Designing a nanobody against ATP synthase subunit delta

A protein surface built mostly of strands and loops poses a mixed chemical problem. Greasy side chains lie beside charged ones and stretches of exposed backbone, and a binder has to cover the grease without stranding polar groups away from water. Here the surface belongs to ATP synthase subunit delta from a marine sediment metagenome, possibly just one domain of it, and the binder is a nanobody. All structures and binding effects below are computed, and none has been measured.

Target sequence: MEKQKIIEDVFDKALEIILKLNVKEYHNFIKKLILDNIEIGDETIFIGSSDQRKISESFIEDINKELKSKGEKGVLKLSVSYLPIKGGVVIGYGKIRKNISLELLLKNVREESEMQISKDLFN

Starting nanobody: EVQLQASGGGLVQAGGSLRLSCAASRSLSDFDALGWYRQAPGKQRELVASIVRGFGPSYPDSVKGRFAISRDNAENTVYLQMNSLKPEDTAVYYCNTMLDFGRDFWGQGTQVTVSS

Predicted complex (target, then binder):
């Protein structure tokens, strides 16, 4: 109980910090999420409606230029459909999507941290 | 292969309500996303509501709390309920669907005019 509350407090704080990033810092964060998780270079990028003013087609085009400079297919596109997520992205390709929303990223890190702490305590 | 027919536009006084309908030529369950967009003269098209598969509805701040997207799978119809209408909501409204997380299909627009 107390251990779980401490872990939850840390991740709630991390979420607050990410949501308070200025536009440049948030762009760097989103760019890293995209670059680390695309495979082909023609995927569709979905963002949250709260990010509509922060993330534009020109931001995606800058990423496309970087992909092309590395010899990759740089034809990512920003979806016209928005998601009810607080941050991060979802990447679509054909019938497949990869959910890299901020909420899911933090949930997965929390679960991995809780499992490792449990193993350390009981082994 | 996807045909969309939007209807329900018209003239309404500020503070009033309208409900737009968009009939699709195939099952709504085939689509990865459904949405409503609007474009006022001289302005860029903007989102007013969307549903992406696996997520709930999404709205921009400008209409959140006033507009509601819904669907009737039996009728293959997407709806936009617009309440507390303002003159700034005057635009042509379009419905959209998406296949394969990237193939968009657009309907013909329906004019909504909100008088002050």
């Amino acid at each position: 109980m107390e251990k779980q509350k401490i872990i939850e407090d840390v991740f709630d704080k991390a979420l607050e910090i990410i949501l308070k990033l200025n536009v440049k810092e948030y762009h760097n964060f989103i760019k890293k999420l995209i670059l680390d998780n695309i495979e082909i270079g023609d995927e569709t990028i979905f963002i949250g409606s709260s990010d509509q003013r922060k993330i534009s087609e020109s931001f995606i085009e800058d990423i496309n230029k970087e992909l092309k400079s590395k010899g990759e297919k740089g034809v990512l596109k920003l979806s016209v459909s928005y998601l009810p997520i607080k941050g991060g992205v979802v990447i679509g390709y054909g019938k497949i999507r990869k959910n890299i929303s901020l909420e899911l990223l933090l949930k997965n890190v929390r679960e991995e941290s809780e499992m490792q702490i449990s193993k350390d305590l009981f082994n | 292969e996807v045909q969309l027919q939007a209807s329900g536009g018209g003239l309404v006084q500020a503070g009033g309500s309208l409900r737009l309908s968009c009939a699709a030529s195939r099952s709504l369950s085939d689509f990865d996303a459904l949405g409503w967009y609007r474009q006022a003269p001289g302005k860029q098209r903007e989102l007013v509501a969307s549903i992406v598969r696996g997520f709930g509805p999404s709205y921009p701040d400008s209409v959140k709390g006033r507009f509601a997207i819904s669907r009737d799978n039996a009728e293959n119809t997407v709806y936009l309920q617009m309440n507390s209408l303002k003159p700034e909501d005057t635009a042509v409204y379009y419905c959209n669907t998406m296949l394969d997380f990237g193939r968009d299909f657009w309907g013909q627009g329906t004019q909504v005019t909100v008088s002050s």

Numbering runs sequentially along each chain, without an antibody scheme. Each variant makes one or more swaps in the nanobody and is compared with the template, the best design up to that point.

1. The first variant changes N to Y at position 96 and F to K at position 101, both in CDR3. N96 grazes the target's V80 and S81, while F101 lies against target F46, G92, K95, I96 and R97 and bonds through its backbone to T44. The pair is predicted to weaken binding, and the template stays. No reliable pose emerges. Lysine may sit poorly on a partly greasy patch flanked by positive charges, though the bulky tyrosine could also be responsible.

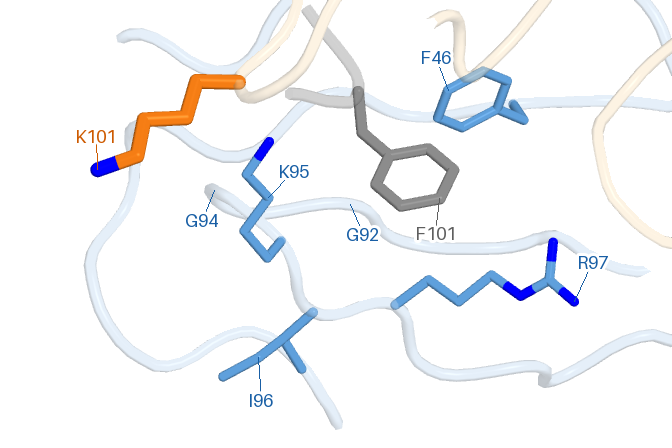
F to K at position 101, overlaid on the template's pose near target F46, K95 and R97, with the old side chain gray, the new one orange and target residues blue. Here and below, any dashes link polar atoms that lie close in one sampled model; the text goes by what most predictions agree on, which may be fewer bonds.

2. Next come S to A at position 58 in CDR2, and M to Q at position 98 and D to S at position 100 in CDR3. S58 rests on the target's L83 and P84, M98 touches its F46, and D100 meets its G94 and forms a salt bridge with its K95. This variant is expected to be a stronger binder and becomes the template. A58 keeps the same nonpolar neighbors, Q98 hydrogen-bonds to target S79, and S100 stays by G94 without the salt bridge. The backbone of binder L47 also gains a bond to target Q52. Better-matched polarity at 58 and 98 may outweigh the lost charge pair, but the swaps cannot be separated.

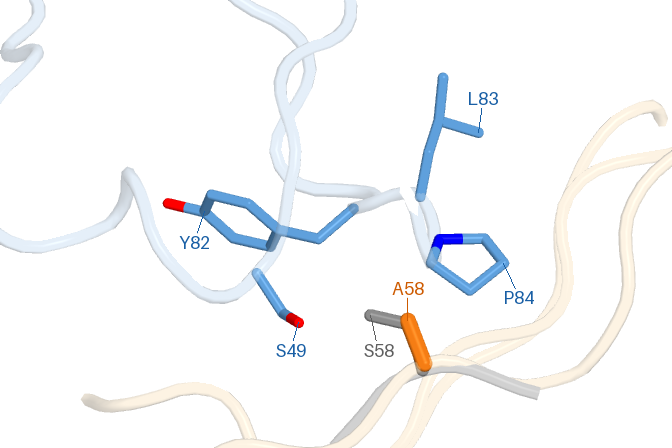
S to A at position 58, with target S49, Y82, L83 and P84.

3. A single CDR1 swap follows, A to Y at position 33, where the alanine only brushes the target's S81. It is expected to reduce affinity sharply and is dropped. The complex cannot be placed with confidence. A likely reading is that there is no room for a ring here: a light contact does not imply an empty pocket.

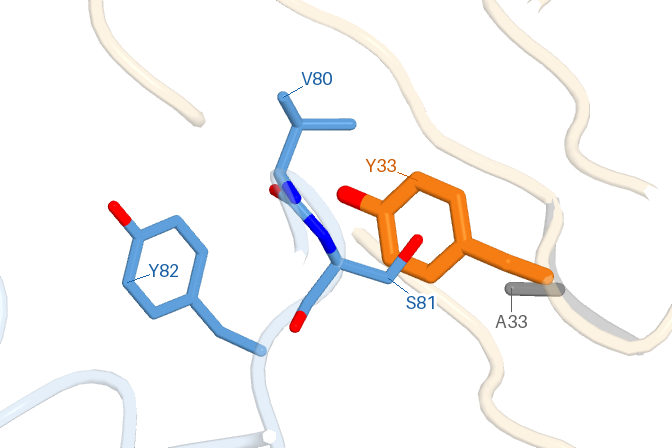
A to Y at position 33, overlaid on the template's pose beside target V80, S81 and Y82.

4. This variant changes N to I at position 96 and G to R at position 102. Both old residues make only glancing contact, N96 with target V80 and S81, and G102 with target T44 and K77. It comes out ahead in the prediction, and both swaps carry forward. I96 settles against V80, while R102 lies along K77 and hydrogen-bonds to the backbone of target D42 and V75. Binder F101 also regains contacts with target T44 and F46 that lapsed in variant 2. Arginine's reach and hydrogen-bond donors plausibly suit these exposed loop carbonyls, though isoleucine may contribute too.

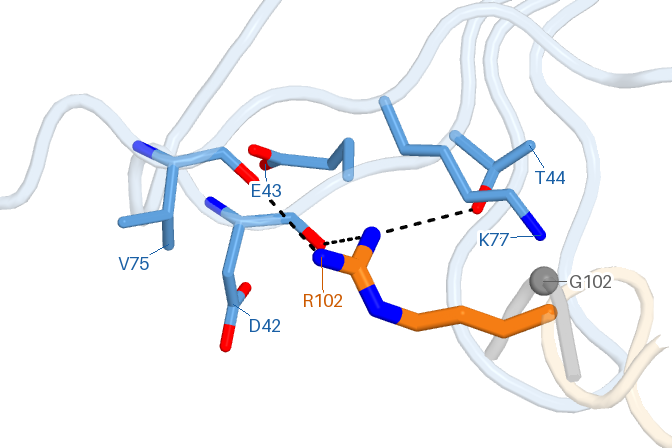
G to R at position 102, with target D42, E43, T44, V75 and K77.

5. Two lysines enter CDR2, G to K at position 54 and A to K at position 58. G54 skims the target's R97, and A58 sits against its L83 and P84. The result is expected to be a much weaker binder, so the template stands. There is no dependable pose to inspect, but one lysine might be repelled by R97 and the other might crowd a nonpolar contact.

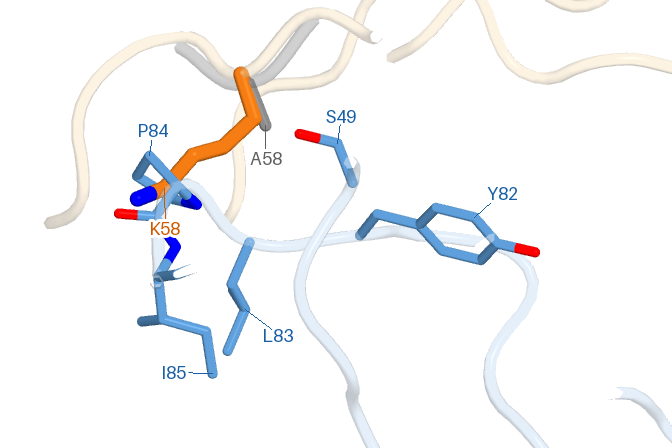
A to K at position 58, overlaid on the template's pose near target Y82, L83 and P84.

6. The swaps here are D to W at position 32, F to E at position 55 and Q to M at position 98. D32 has no steady partner, F55 covers target L83, P84 and V90, and Q98 hydrogen-bonds to target S79 and S81. Predicted binding weakens greatly, and none is kept. The pose is uncertain. Methionine was tolerated in the starting design, so suspicion falls more on the large tryptophan or on placing a carboxylate over a greasy patch.

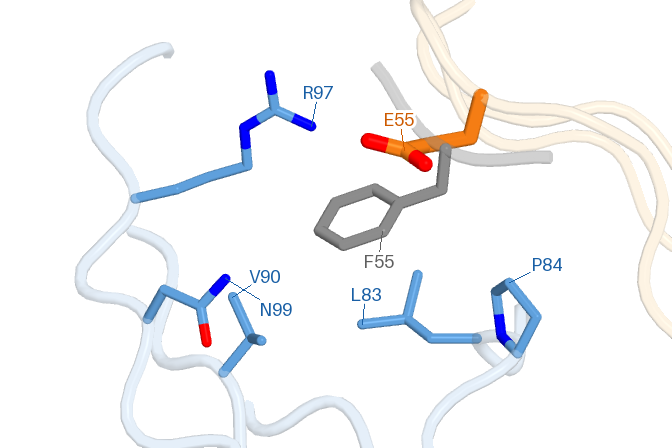
F to E at position 55, overlaid on the template's pose near target L83, P84 and V90.

7. One basic residue replaces another, R to K at position 102. The arginine bonds to the backbone of target D42 and V75 and leans on K77. Predicted affinity is essentially unchanged, and the template keeps arginine. Lysine retains the bond to the D42 backbone and adds a salt bridge with that residue, while giving up V75 and K77. Either long, positive donor appears to serve.

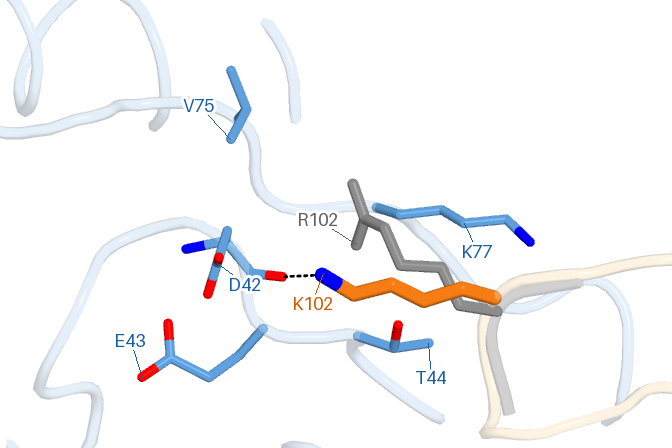
R to K at position 102, with target D42, V75 and K77.

8. Now the variant changes A to G at position 33 and F to Y at position 55. A33 is in slight contact with target S81, and F55 lies over target L83, P84 and V90. Together they are predicted to strengthen binding, giving a new template. G33 still grazes S81, Y55 keeps L83 and P84 but leaves V90, and binder I96 loses its contact with target V80. These contacts do not explain the gain, and neither swap is tested alone.

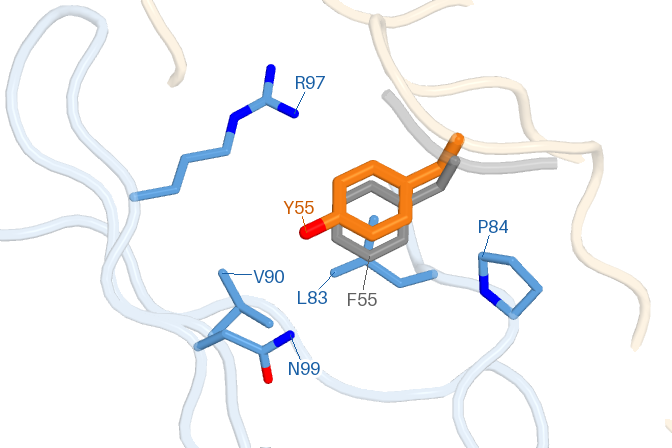
F to Y at position 55, with target L83, P84 and V90.

9. This variant combines Y to R at position 55, Y to A at position 59 and Q to G at position 98. Y55 rests on target L83 and P84, the backbone of Y59 bonds to target S49, and Q98 bonds to target S79 and S81. It comes out far behind in the prediction and is set aside. The nanobody adopts a different pose, with R55 touching target Q52 and L78, bonding to the S79 backbone and forming a salt bridge with E57. A59 has no steady contact, and G98 hardly reaches target V80 and S81. The new contacts apparently cannot repay the loss of the old arrangement.

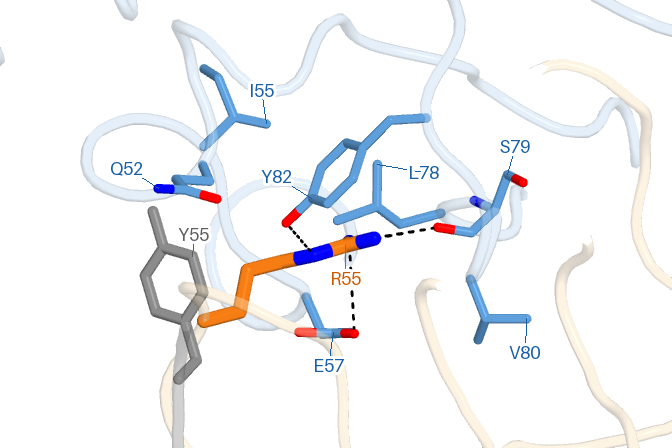
Y to R at position 55, with the old binder overlaid on the new pose near target Q52, E57, L78 and S79.

10. CDR2 receives S to V at position 50 and R to N at position 53. S50 touches target S81 and hydrogen-bonds to the backbone of Y82, while the backbone of R53 bonds to target R97. The pair is expected to reduce affinity severely and is not retained. No trustworthy pose results. Valine lacks serine's hydroxyl and adds a branch close to the target backbone, which could explain this, although the asparagine may share the blame.

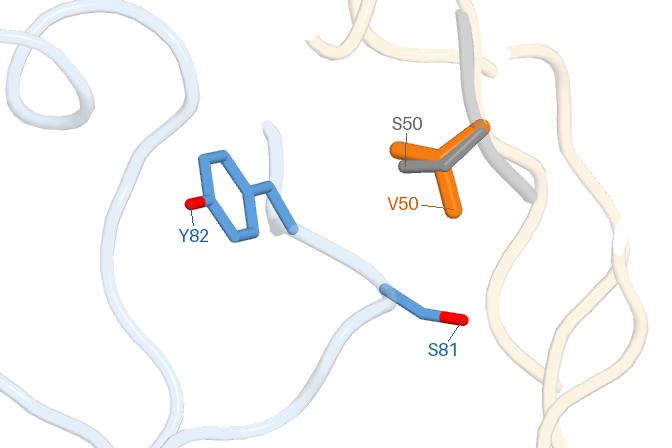
S to V at position 50, overlaid on the template's pose beside target S81 and Y82.

11. Serine goes into two places, G to S at position 33 and Y to S at position 55. G33 just reaches target S81, and Y55 covers target L83 and P84. This is expected to be a far weaker binder, leaving the template in place. The docking is unresolved. Serine is probably too small and polar to replace the ring, and its hydroxyl may also be awkward at 33.

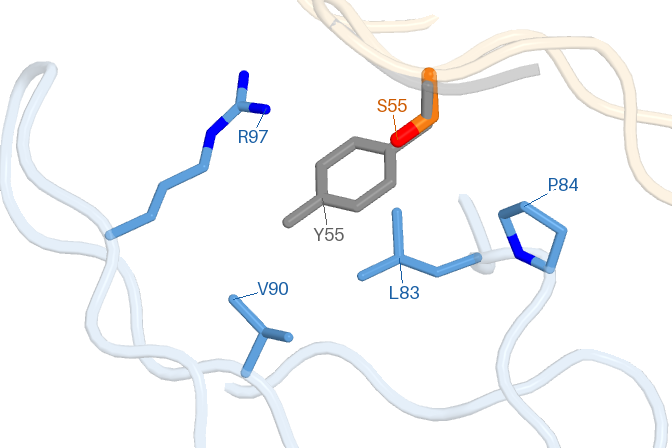
Y to S at position 55, overlaid on the template's pose near target L83, P84 and V90.

12. The lone swap is F to I at position 101. The phenylalanine contacts target T44, F46, G94 and R97, with a backbone bond to T44. The change is expected to enhance affinity and joins the template. Isoleucine fits against T44, F46, G92 and R97 without that backbone bond. Elsewhere, binder D32 gains a salt bridge with target R97 as binder R53 loses its bond to it, and binder Q98 now touches target V80. A compact, branched hydrophobe seems to fit these strands better than a ring.

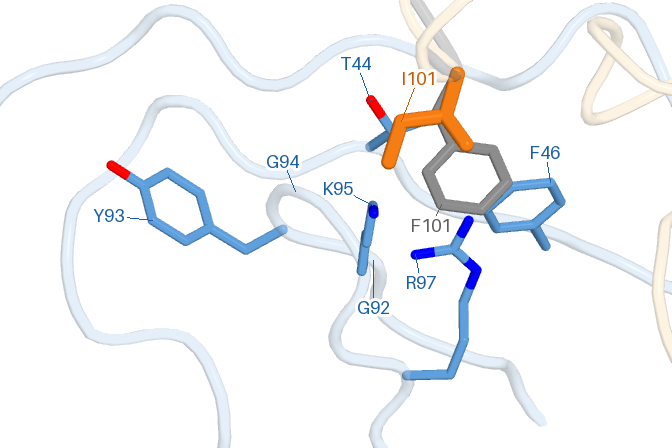
F to I at position 101, with target T44, F46, G92 and R97.

13. Another single swap is R to F at position 102, where arginine now bonds to the backbone of target D42, E43 and V75 and lies along K77. It is predicted to weaken binding greatly, so arginine stays. The ring keeps only the K77 contact. The salt bridge from binder D32 to target R97 also disappears, as do the packing of binder Y37 against target V80 and of binder S50 against target S81. With lysine tolerated earlier, the likely missing ingredient is a positive hydrogen-bond donor.

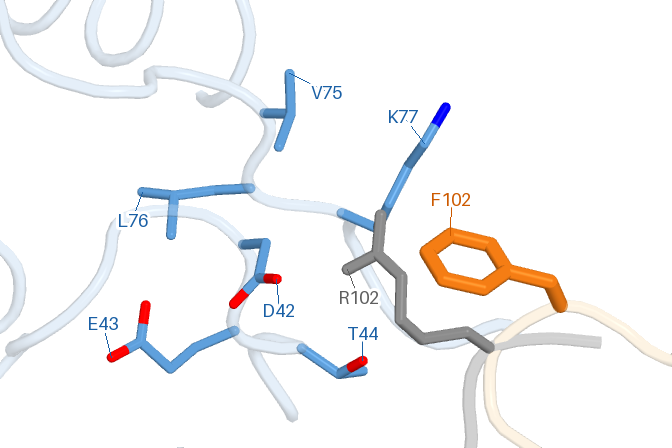
R to F at position 102, with target D42, E43, V75 and K77.

14. CDR3 takes I to E at position 101, R to F at position 102 and D to V at position 104. I101 sits on target T44, F46, G92 and R97, R102 holds the target's loop backbone, and D104 touches target V80 and forms a salt bridge with K77. The variant comes out behind in the prediction and is discarded. E101 retains only T44, F102 only K77 and V104 only V80, so both greasy and polar contacts are lost. The contacts do not explain why the setback is milder than with F102 alone.

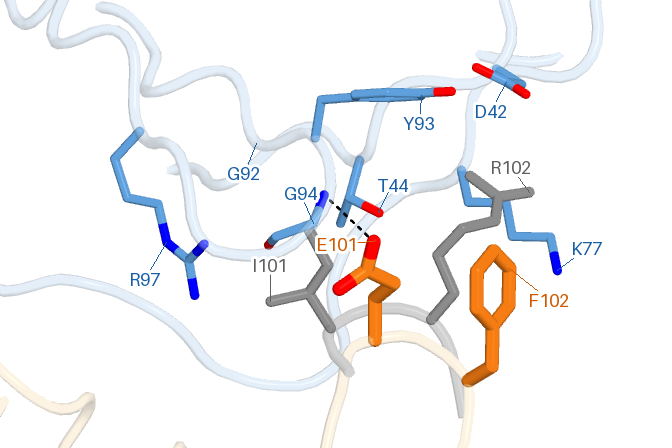
I to E at position 101 and R to F at position 102, with target D42, T44, K77, G92 and R97.

15. Charges arrive through G to D at position 33, Y to R at position 55 and Y to E at position 59. G33 brushes target S81, Y55 lies on target L83 and P84, and the Y59 backbone bonds to target S49. A large drop in affinity is predicted, and the template is unchanged. No pose is convincing. Losing the ring at 55 again accompanies a setback, though either new acid could also be at fault.

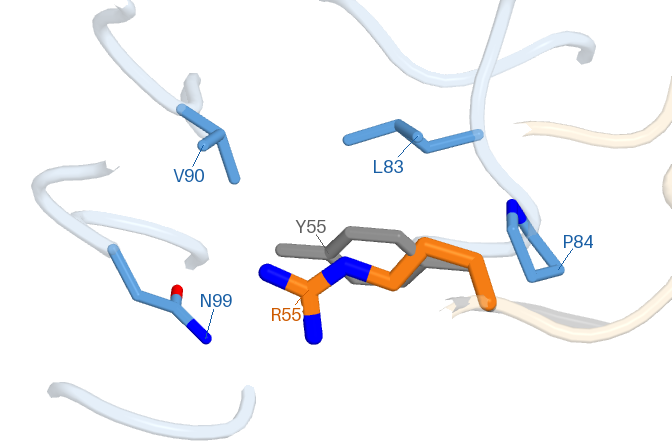
Y to R at position 55, overlaid on the template's pose near target L83, P84 and V90.

16. This variant pairs G to D at position 33 with G to R at position 56. The glycines lightly touch target S81 and P84, respectively. It is expected to be a much weaker binder and is not adopted. Its placement is uncertain. Both positions may be too cramped for charged side chains, or may need glycine's backbone freedom.

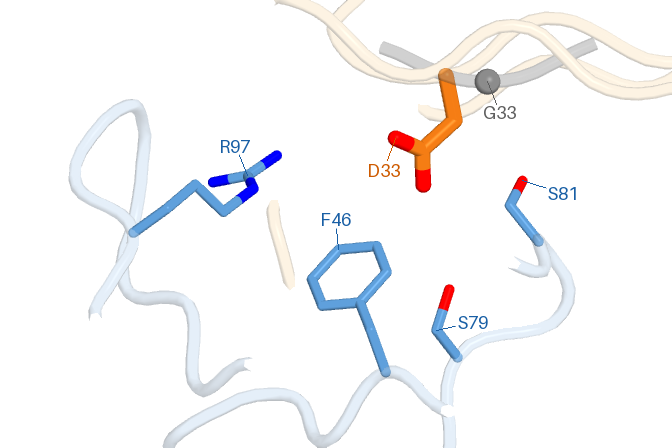
G to D at position 33, with target F46, S79, S81 and R97.

The best design overall is variant 12, which carries the swaps from variants 2, 4 and 8 as well. It has a confidently modelled interface and is expected to be a far stronger binder than the starting nanobody.

Final nanobody: EVQLQASGGGLVQAGGSLRLSCAASRSLSDFDGLGWYRQAPGKQRELVASIVRGYGPAYPDSVKGRFAISRDNAENTVYLQMNSLKPEDTAVYYCITQLSIRRDFWGQGTQVTVSS

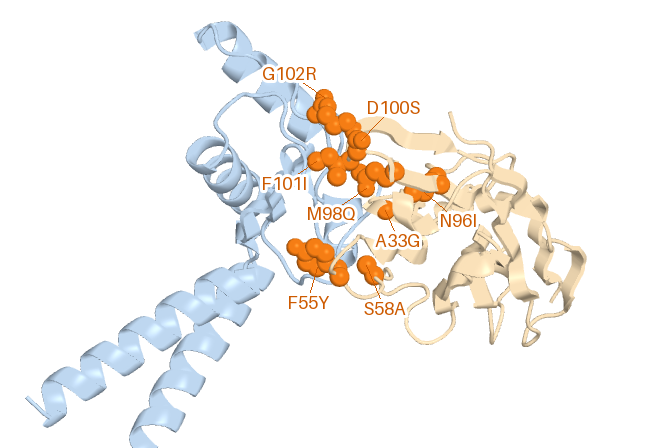
The whole final complex, with the target pale blue, the binder pale orange and side chains that differ from the start as orange spheres.

For this target, the predictions favor a nonpolar side chain at binder position 101, with isoleucine preferred to phenylalanine over target T44, F46 and G92. At 102 they favor arginine or lysine, reaching the loop backbone around target D42. These are the clearest lessons, because single swaps test them.

With less certainty, they favor an aromatic ring at binder position 55 and a small residue at 58 to cover target L83 and P84. Along the target's S79 to Y82 stretch, the preferred design uses hydrogen bonds from binder Y37, S50 and Q98, with L47 and V52 adding nonpolar contact. Binder D32 and D104 supply negative partners for target R97 and K77.

The predictions argue against bulk at binder position 33, where glycine or alanine fits, and against phenylalanine at 102. Combined swaps also caution against charges at 55, 58 and 101, and against replacing the serine at 50 or the glycines at 54 and 56.